Target, a cupin domain-containing protein from Bacteroidota: MKALGIISLLLSLISLQSSGQTAKSFDPAALPKGNKAPESYFKGNVWVYPLAQDSLAYWSIAKVTFEAGAHSNWHTHSGKQVLVITEGTGYLKEHGKSLQILKKGDVVTIQPGVKHWHGATPESGFVQVVMNPEIKNGVVTWLERVSDEEYQSKE

Starting binder, a nanobody: QVQLVESGGGSAQPGGSLRLSCAVSGSLFNLLSVGWFRQAPGKQRELVARIATEGGRTNYADSVKGRFTISRDNGWNTVYLQSNSLKPEDSAVYYCNVLKTDSTGFIWESYWGQGTQVTVSS

Predicted structure:
Amino acid sequence: MKALGIISLLLSLISLQSSGQTAKSFDPAALPKGNKAPESYFKGNVWVYPLAQDSLAYWSIAKVTFEAGAHSNWHTHSGKQVLVITEGTGYLKEHGKSLQILKKGDVVTIQPGVKHWHGATPESGFVQVVMNPEIKNGVVTWLERVSDEEYQSKE
Amino acid sequence: QVQLVESGGGSAQPGGSLRLSCAVSGSLFNLLSVGWFRQAPGKQRELVARIATEGGRTNYADSVKGRFTISRDNGWNTVYLQSNSLKPEDSAVYYCNVLKTDSTGFIWESYWGQGTQVTVSS
């Protein structure tokens, strides 16, 4: 009687303790910058800290930090990409559209196949949480560098 | 930087078995998963089975559950697909696929083999 009750309680406690791994904090300012992104795909200093991913379900989430002046090449994604801006001010340029200025609290969705680049302004760092909710064969197609003229045109 | 070579394909009778192998060479740093996909003429490539490095988790297409088993050696240099109780609808080219990340751990990279034909008599 008491032994069965103790076993039940222990199983409940074990179940609670094993209900999942410790979740990462969602305070992006408290998270490390992570690893430097490849210079072949970015100009300036860009840092990536992976938050979560599932290779069987094809999704990923990371914190990406652009130091002032840093930005990506032009590129496309095979699926949607969602950016949540957590700090600073940056740019999003989609081919054929006007430059968007992004700041803390902004959420944007980039549609599959849309050629774009993003990064910090010359004056301010820019931090985003990037979500790729559907990744199929090939996550990113990297394209040409954004020239200094393009970056500074702010168009 | 990753090369994949499939083998073990061929002809089988209905109800028979084949064991497919994928030899994986090159850099396996940041390996996420290895899987088998297949494509029949006129159809889209579809997942058959995958095995993730994290926790050894597996995923199977409904059409092969209970009949096919994915496995790997300790070093991830060979990944197998044990294909039992074969049916004519299992006839396809079978491709091995590797998913890994780049040095940041975030940019996914996908590599494919050339494929091996499986043909099950009707």
């Amino acid at each position: 009687m008491k032994a069965l009750g103790i076993i039940s309680l222990l199983l409940s406690l074990i179940s609670l303790q094993s209900s999942g791994q410790t979740a990462k904090s969602f305070d992006p300012a408290a998270l490390p910058k992570g690893n430097k992104a490849p210079e072949s795909y970015f100009k300036g200093n860009v840092w990536v800290y992976p938050l979560a991913q599932d290779s069987l379900a094809y999704w990923s989430i990371a914190k990406v930090t652009f130091e002032a002046g840093a930005h990506s090449n032009w590129h496309t994604h095979s699926g949607k990409q969602v950016l949540v801006i957590t700090e600073g001010t940056g740019y999003l340029k989609e081919h054929g559209k006007s430059l968007q200025i992004l700041k803390k609290g902004d959420v944007v969705t980039i549609q599959p196949g849309v050629k774009h680049w993003h990064g910090a302004t010359p004056e301010s760092g820019f931090v985003q949480v990037v979500m790729n909710p559907e990744i199929k064969n090939g996550v990113v197609t990297w394209l040409e560098r954004v020239s200094d003229e393009e970056y500074q045109s702010k168009e | 930087q990753v090369q994949l070579v499939e083998s073990g394909g061929g002809s089988a009778q209905p109800g028979g078995s084949l064991r497919l192998s994928c030899a994986v060479s090159g850099s396996l740093f940041n390996l996420l998963s290895v899987g088998w996909f297949r494509q029949a003429p006129g159809k889209q490539r579809e997942l058959v089975a995958r095995i993730a490095t994290e926790g050894g988790r597996t995923n199977y297409a409904d059409s092969v559950k209970g009949r096919f088993t994915i496995s790997r050696d300790n070093g991830w240099n060979t990944v197998y697909l044990q294909s039992n109780s074969l049916k004519p609808e299992d006839s396809a080219v079978y491709y091995c696929n590797v998913l890994k990340t780049d040095s940041t751990g975030f940019i996914w990279e996908s590599y494919w083999g050339q494929g091996t034909q499986v043909t099950v008599s009707s």

The site on the target combined strand residues, including V48, D54, Y58 and W142, with loop residues such as N35, P38, F42, S55, L56, V139 and V140. The nanobody's CDR1 rested on target S55, CDR2 met the stretch from D54 to Y58, and CDR3 lay across the strands. Numbering runs sequentially along each chain, not by an antibody scheme. All structures and binding effects were computed predictions, not measurements.

## Variant 1: I107F

Binder I107, in CDR3, only grazed target W142. Predicted binding after I107F was stronger, and this variant became the running best. The phenylalanine packed against target V140 and W142, so its ring probably reached a hydrophobic surface that isoleucine could not cover.

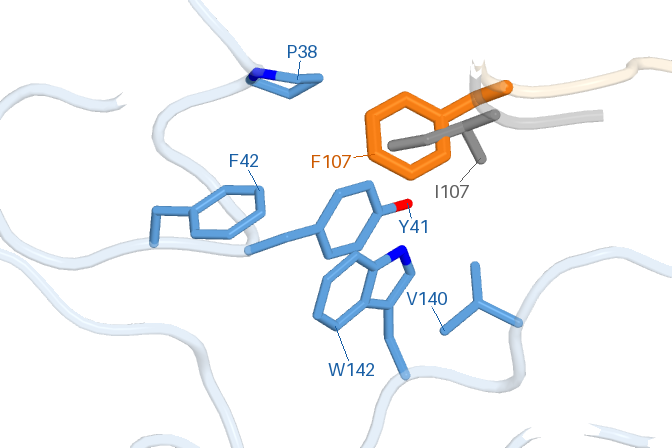
I107F, with the old side chain in gray, the new one in orange, and target P38, F42, V140 and W142 in blue. Throughout, dashed lines are the polar contacts of just the one model drawn; only those that persist from model to model count as bonds in the text.

## Variant 2: R50I+F107K

Binder R50, in CDR2, hydrogen-bonded to target Y58 and the S55 backbone and lay against L56 and Y58. Binder F107 covered target V140 and W142. With R50I+F107K in place, the binder was predicted to fall far short of the running best. No reliable pose emerged. Losing arginine's hydrogen bonds or putting a charge on a hydrophobic patch could each have been responsible.

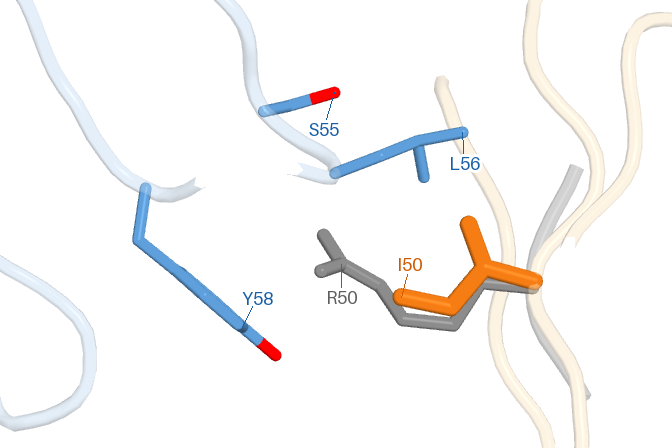
R50I, overlaid on the earlier pose beside target S55, L56 and Y58.

## Variant 3: S33G+A52Q

Binder S33, in CDR1, brushed target S55 and L56, while binder A52, in CDR2, sat against L56. The variant's predicted affinity decreased. The glycine made no stable contact, and the glutamine kept target L56 and added a hydrogen bond to S55. Binder W108 lost contact with target D54. Loop flexibility or extra bulk may have outweighed the new bond.

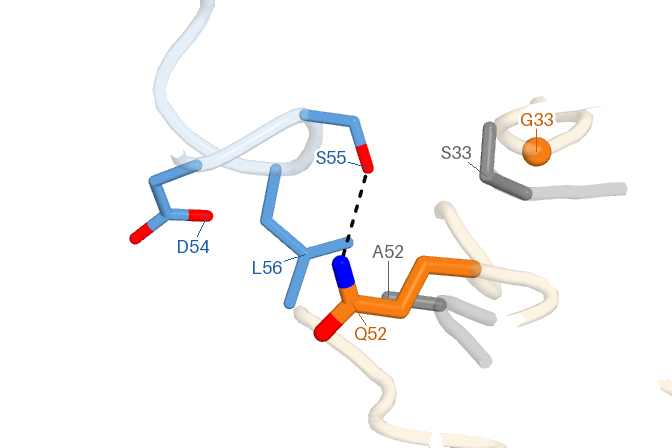
S33G+A52Q near target D54, S55 and L56.

## Variant 4: T104S+S110D

In CDR3, T104 touched target V48, whereas S110 had no consistent partner. According to the prediction, T104S+S110D made the binder better at holding the target, and both mutations were carried forward. Binder S104 kept the V48 contact and took over from its neighbor S103 a backbone hydrogen bond to target N35. Binder D110 still had no steady partner. The contacts did not reveal which mutation helped.

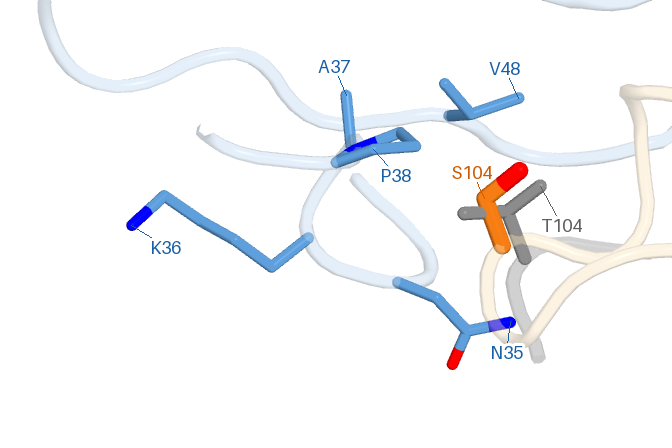
T104S beside target N35, A37 and V48.

## Variant 5: L32I+F106W

Binder L32, in CDR1, leaned on target S55, and F106, in CDR3, on target V48, A62 and V130. Judged against the running best, the computed effect of L32I+F106W was a large reduction in binding. The complex could not be modelled with confidence. Tryptophan may have been too bulky for the strand surface, or isoleucine's branch near the backbone may have disturbed CDR1.

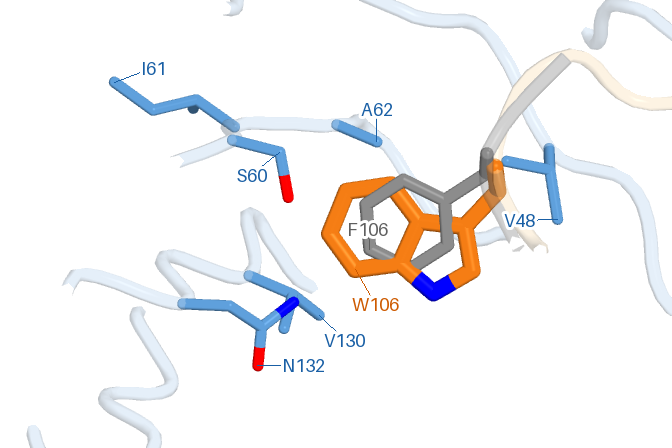
F106W among target V48, S60, A62 and V130.

## Variant 6: F106L

Here binder F106, which touched target V48, A62 and V130, was changed alone. The modelled interaction benefited, and F106L joined the running best. Leucine retained only V48. Elsewhere, binder L32 gained a backbone hydrogen bond to target S55, and the bond to target N35 returned from binder S104 to S103. Binder W108 gained target S60 but lost D54 and its hydrogen bond to Q53. The smaller side chain may have let the loops settle more favorably.

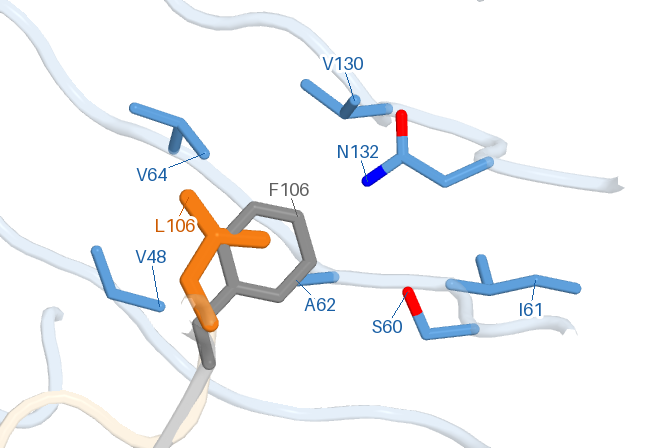
F106L facing target V48, A62, V64 and V130.

## Variant 7: L32Q

Binder L32 now held target S55 through both packing and a backbone hydrogen bond. Predicted binding after L32Q was much weaker. Glutamine gave up both contacts and hydrogen-bonded to target Q53, as did binder W108, while binder F107 lost target V139. The new polar bonds apparently could not replace leucine's fit.

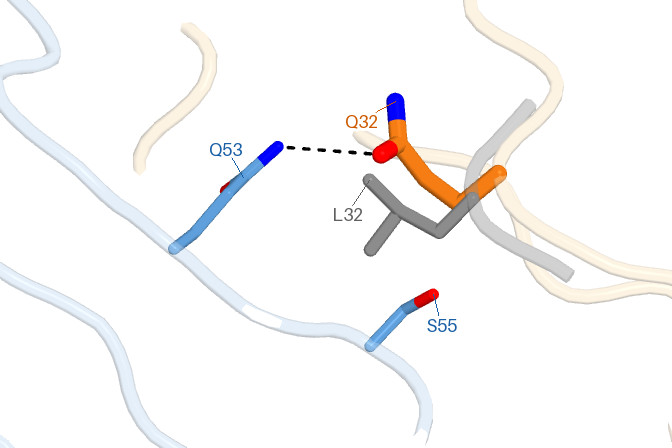
L32Q beside target Q53 and S55.

## Variant 8: A52N

The methyl group of binder A52 rested on target L56. With A52N in place, the binder appeared in the prediction to underperform the running best by a wide margin. Asparagine still touched L56, so the contacts did not explain the drop. As with glutamine earlier, a larger polar group may have been a poor neighbor for leucine.

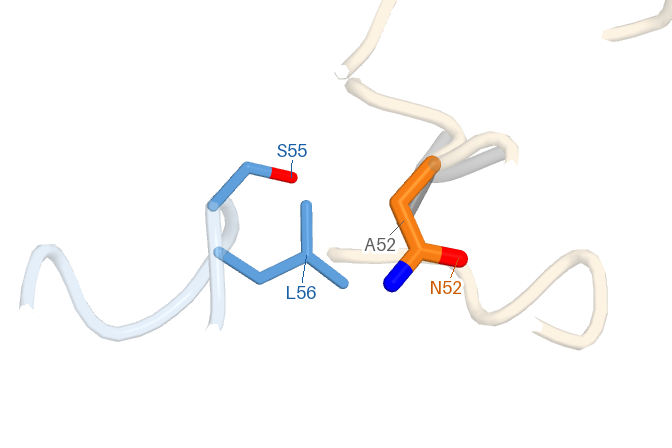
A52N next to target S55 and L56.

## Variant 9: F107W

In the running best, binder F107 nestled among target P38, F42, V139, V140 and W142. The F107W variant's computed affinity fell sharply, and its pose was uncertain. Tryptophan preserved the aromatic character, but its double ring was perhaps too large for this hydrophobic cluster.

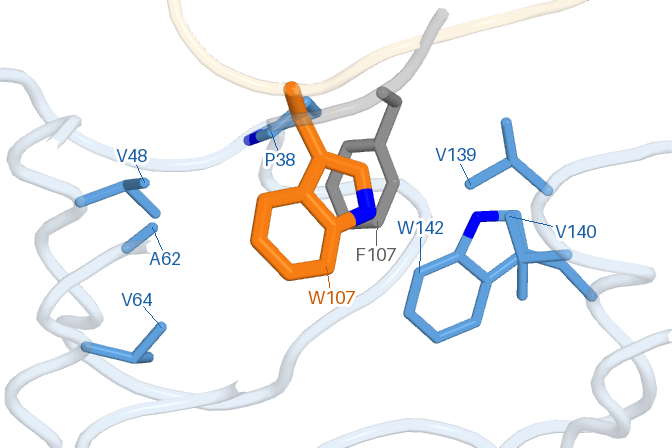
F107W with target P38, V48, V139, V140 and W142.

## Variant 10: R57L

Binder R57, in CDR2, formed a salt bridge with target D54 and lay along L56. According to the prediction, R57L made the binder far worse at holding the target. No dependable placement was found. Leucine could offer nonpolar surface but no positive charge, so the missing salt bridge was a likely cause.

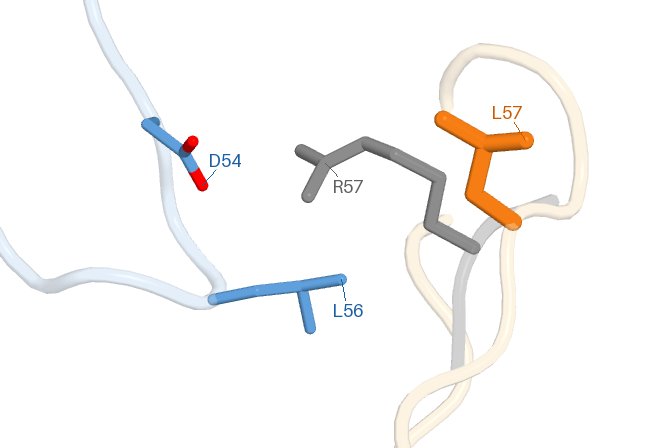
R57L beside target D54 and L56.

## Variant 11: F107S

The ring of binder F107 spanned target P38, F42, V139, V140 and W142. The predicted effect of F107S, relative to the running best, was a steep reduction in binding. Serine only skimmed target V139 and V140, and binder S103 lost its backbone bond to target N35. A small polar side chain probably left the hydrophobic patch uncovered.

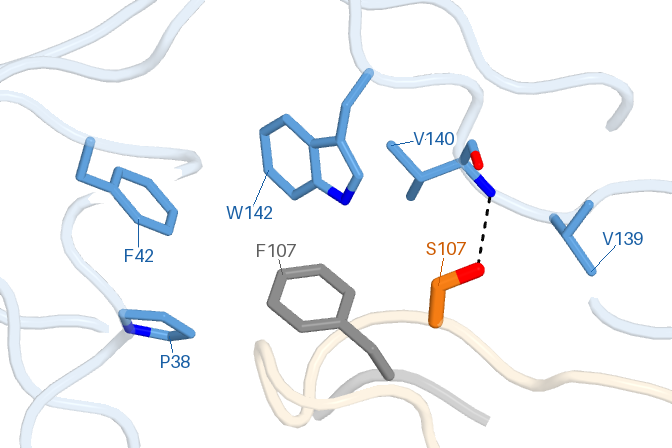
F107S among target P38, F42, V139, V140 and W142.

## Variant 12: R50F+S103N

Binder R50 engaged target S55, L56 and Y58, and binder S103 made its backbone hydrogen bond to target N35. The modelled interaction with the R50F+S103N variant suffered greatly. The nanobody adopted a different pose, with its F50 against target Y41, T141 and W142 and its N103 just reaching target S55 and I135. Loss of arginine's hydrogen bonds may have released CDR2, although neither mutation was tested alone.

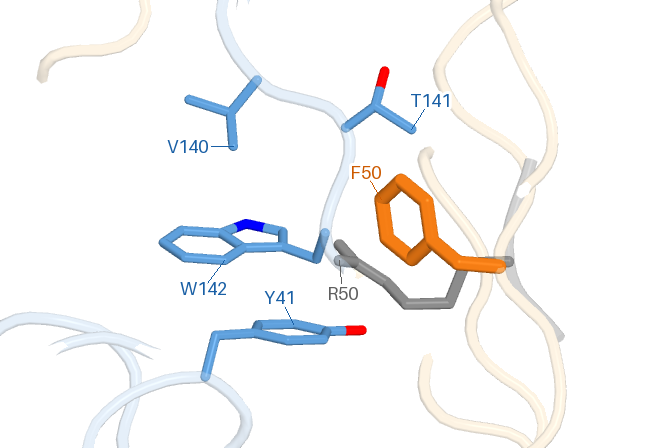
R50F near target Y41, T141 and W142, with the earlier binder overlaid on the variant's pose.

## Variant 13: A52N+F107W

Binder A52 touched target L56, and binder F107 occupied the cluster around target W142. Binding after A52N+F107W was predicted to be much weaker, with no trustworthy pose. Each mutation had been unfavorable alone, and nothing suggested that one compensated for the other.

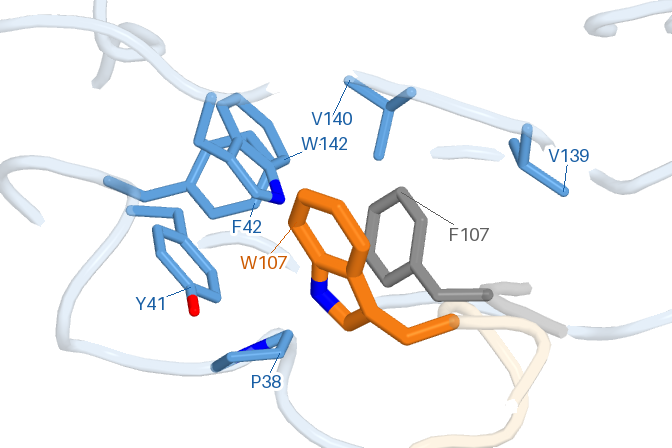
F107W, overlaid on the earlier pose near target P38, F42, V140 and W142.

## Variant 14: W108Y

Binder W108, in CDR3, lay against target S55, Y58, W59, S60, I135 and V139. With W108Y in place, the binder was expected to trail far behind the running best. Its position on the target was unresolved. Tyrosine's smaller ring probably could not bridge these strand and loop residues as the indole had.

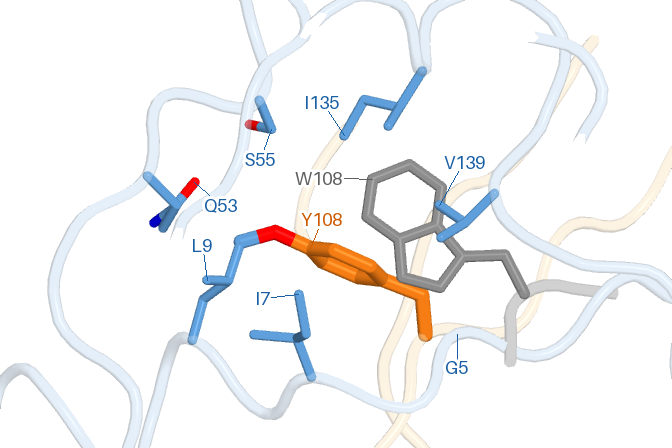
W108Y with target Q53, S55, I135 and V139.

## Variant 15: R50D

Binder R50 hydrogen-bonded to the target's S55 backbone and Y58 while packing against L56 and Y58. The R50D variant's predicted affinity dropped greatly, and no convincing pose was obtained. Short, negative aspartate cannot donate a hydrogen bond to a backbone carbonyl. All the replacements tried here lacked arginine's reach and donor groups, a plausible common cause.

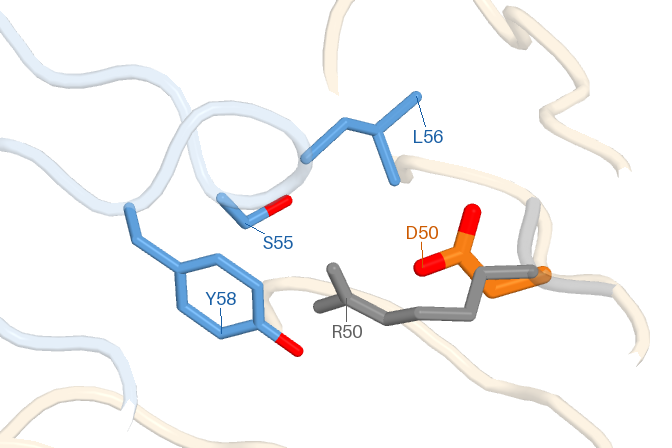
R50D, overlaid on the earlier pose beside target S55, L56 and Y58.

## Variant 16: R57I

Binder R57 paired with target D54 and rested on L56. The prediction was that R57I left the binder much less able to hold the target. The pose was again uncertain. Like leucine, isoleucine could not form the salt bridge, supporting the inference that charge mattered here.

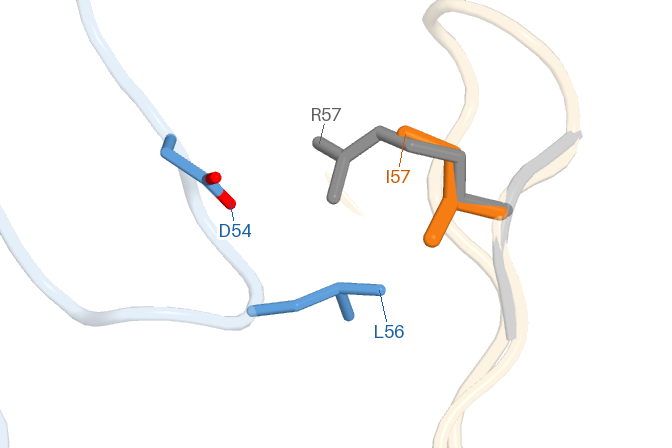
R57I, overlaid on the earlier pose beside target D54 and L56.

## The final design

The best design overall was variant 6, carrying I107F+T104S+S110D+F106L. It was predicted to bind far better than the starting nanobody, through a confidently modelled interface.

Final sequence: QVQLVESGGGSAQPGGSLRLSCAVSGSLFNLLSVGWFRQAPGKQRELVARIATEGGRTNYADSVKGRFTISRDNGWNTVYLQSNSLKPEDSAVYYCNVLKTDSSGLFWEDYWGQGTQVTVSS

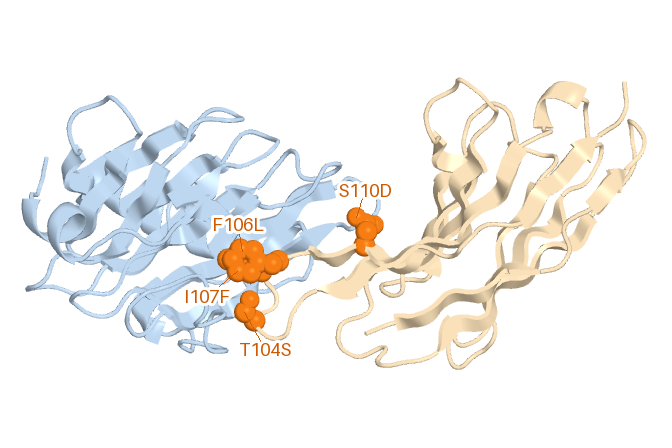
The whole final complex, with the target in pale blue, the binder in pale orange and the mutated side chains as orange spheres.

The predictions favored a CDR3 with hydrophobic side chains of closely matched size: phenylalanine at 107 for the target's P38, F42, V139, V140 and W142 cluster, tryptophan at 108 between target strands and loops, and leucine rather than phenylalanine at 106 against target V48. Serine at 104 and aspartate at 110 were favored as a pair, and binder S103 supplied a backbone bond to target N35.

Along the target's D54 to Y58 stretch, they favored binder R50 for hydrogen bonding, R57 for the salt bridge, a small alanine at 52 and leucine at 32. They argued against removing either arginine, resizing the rings at 107 and 108, or placing polar amides at 32 and 52, even where a new hydrogen bond formed.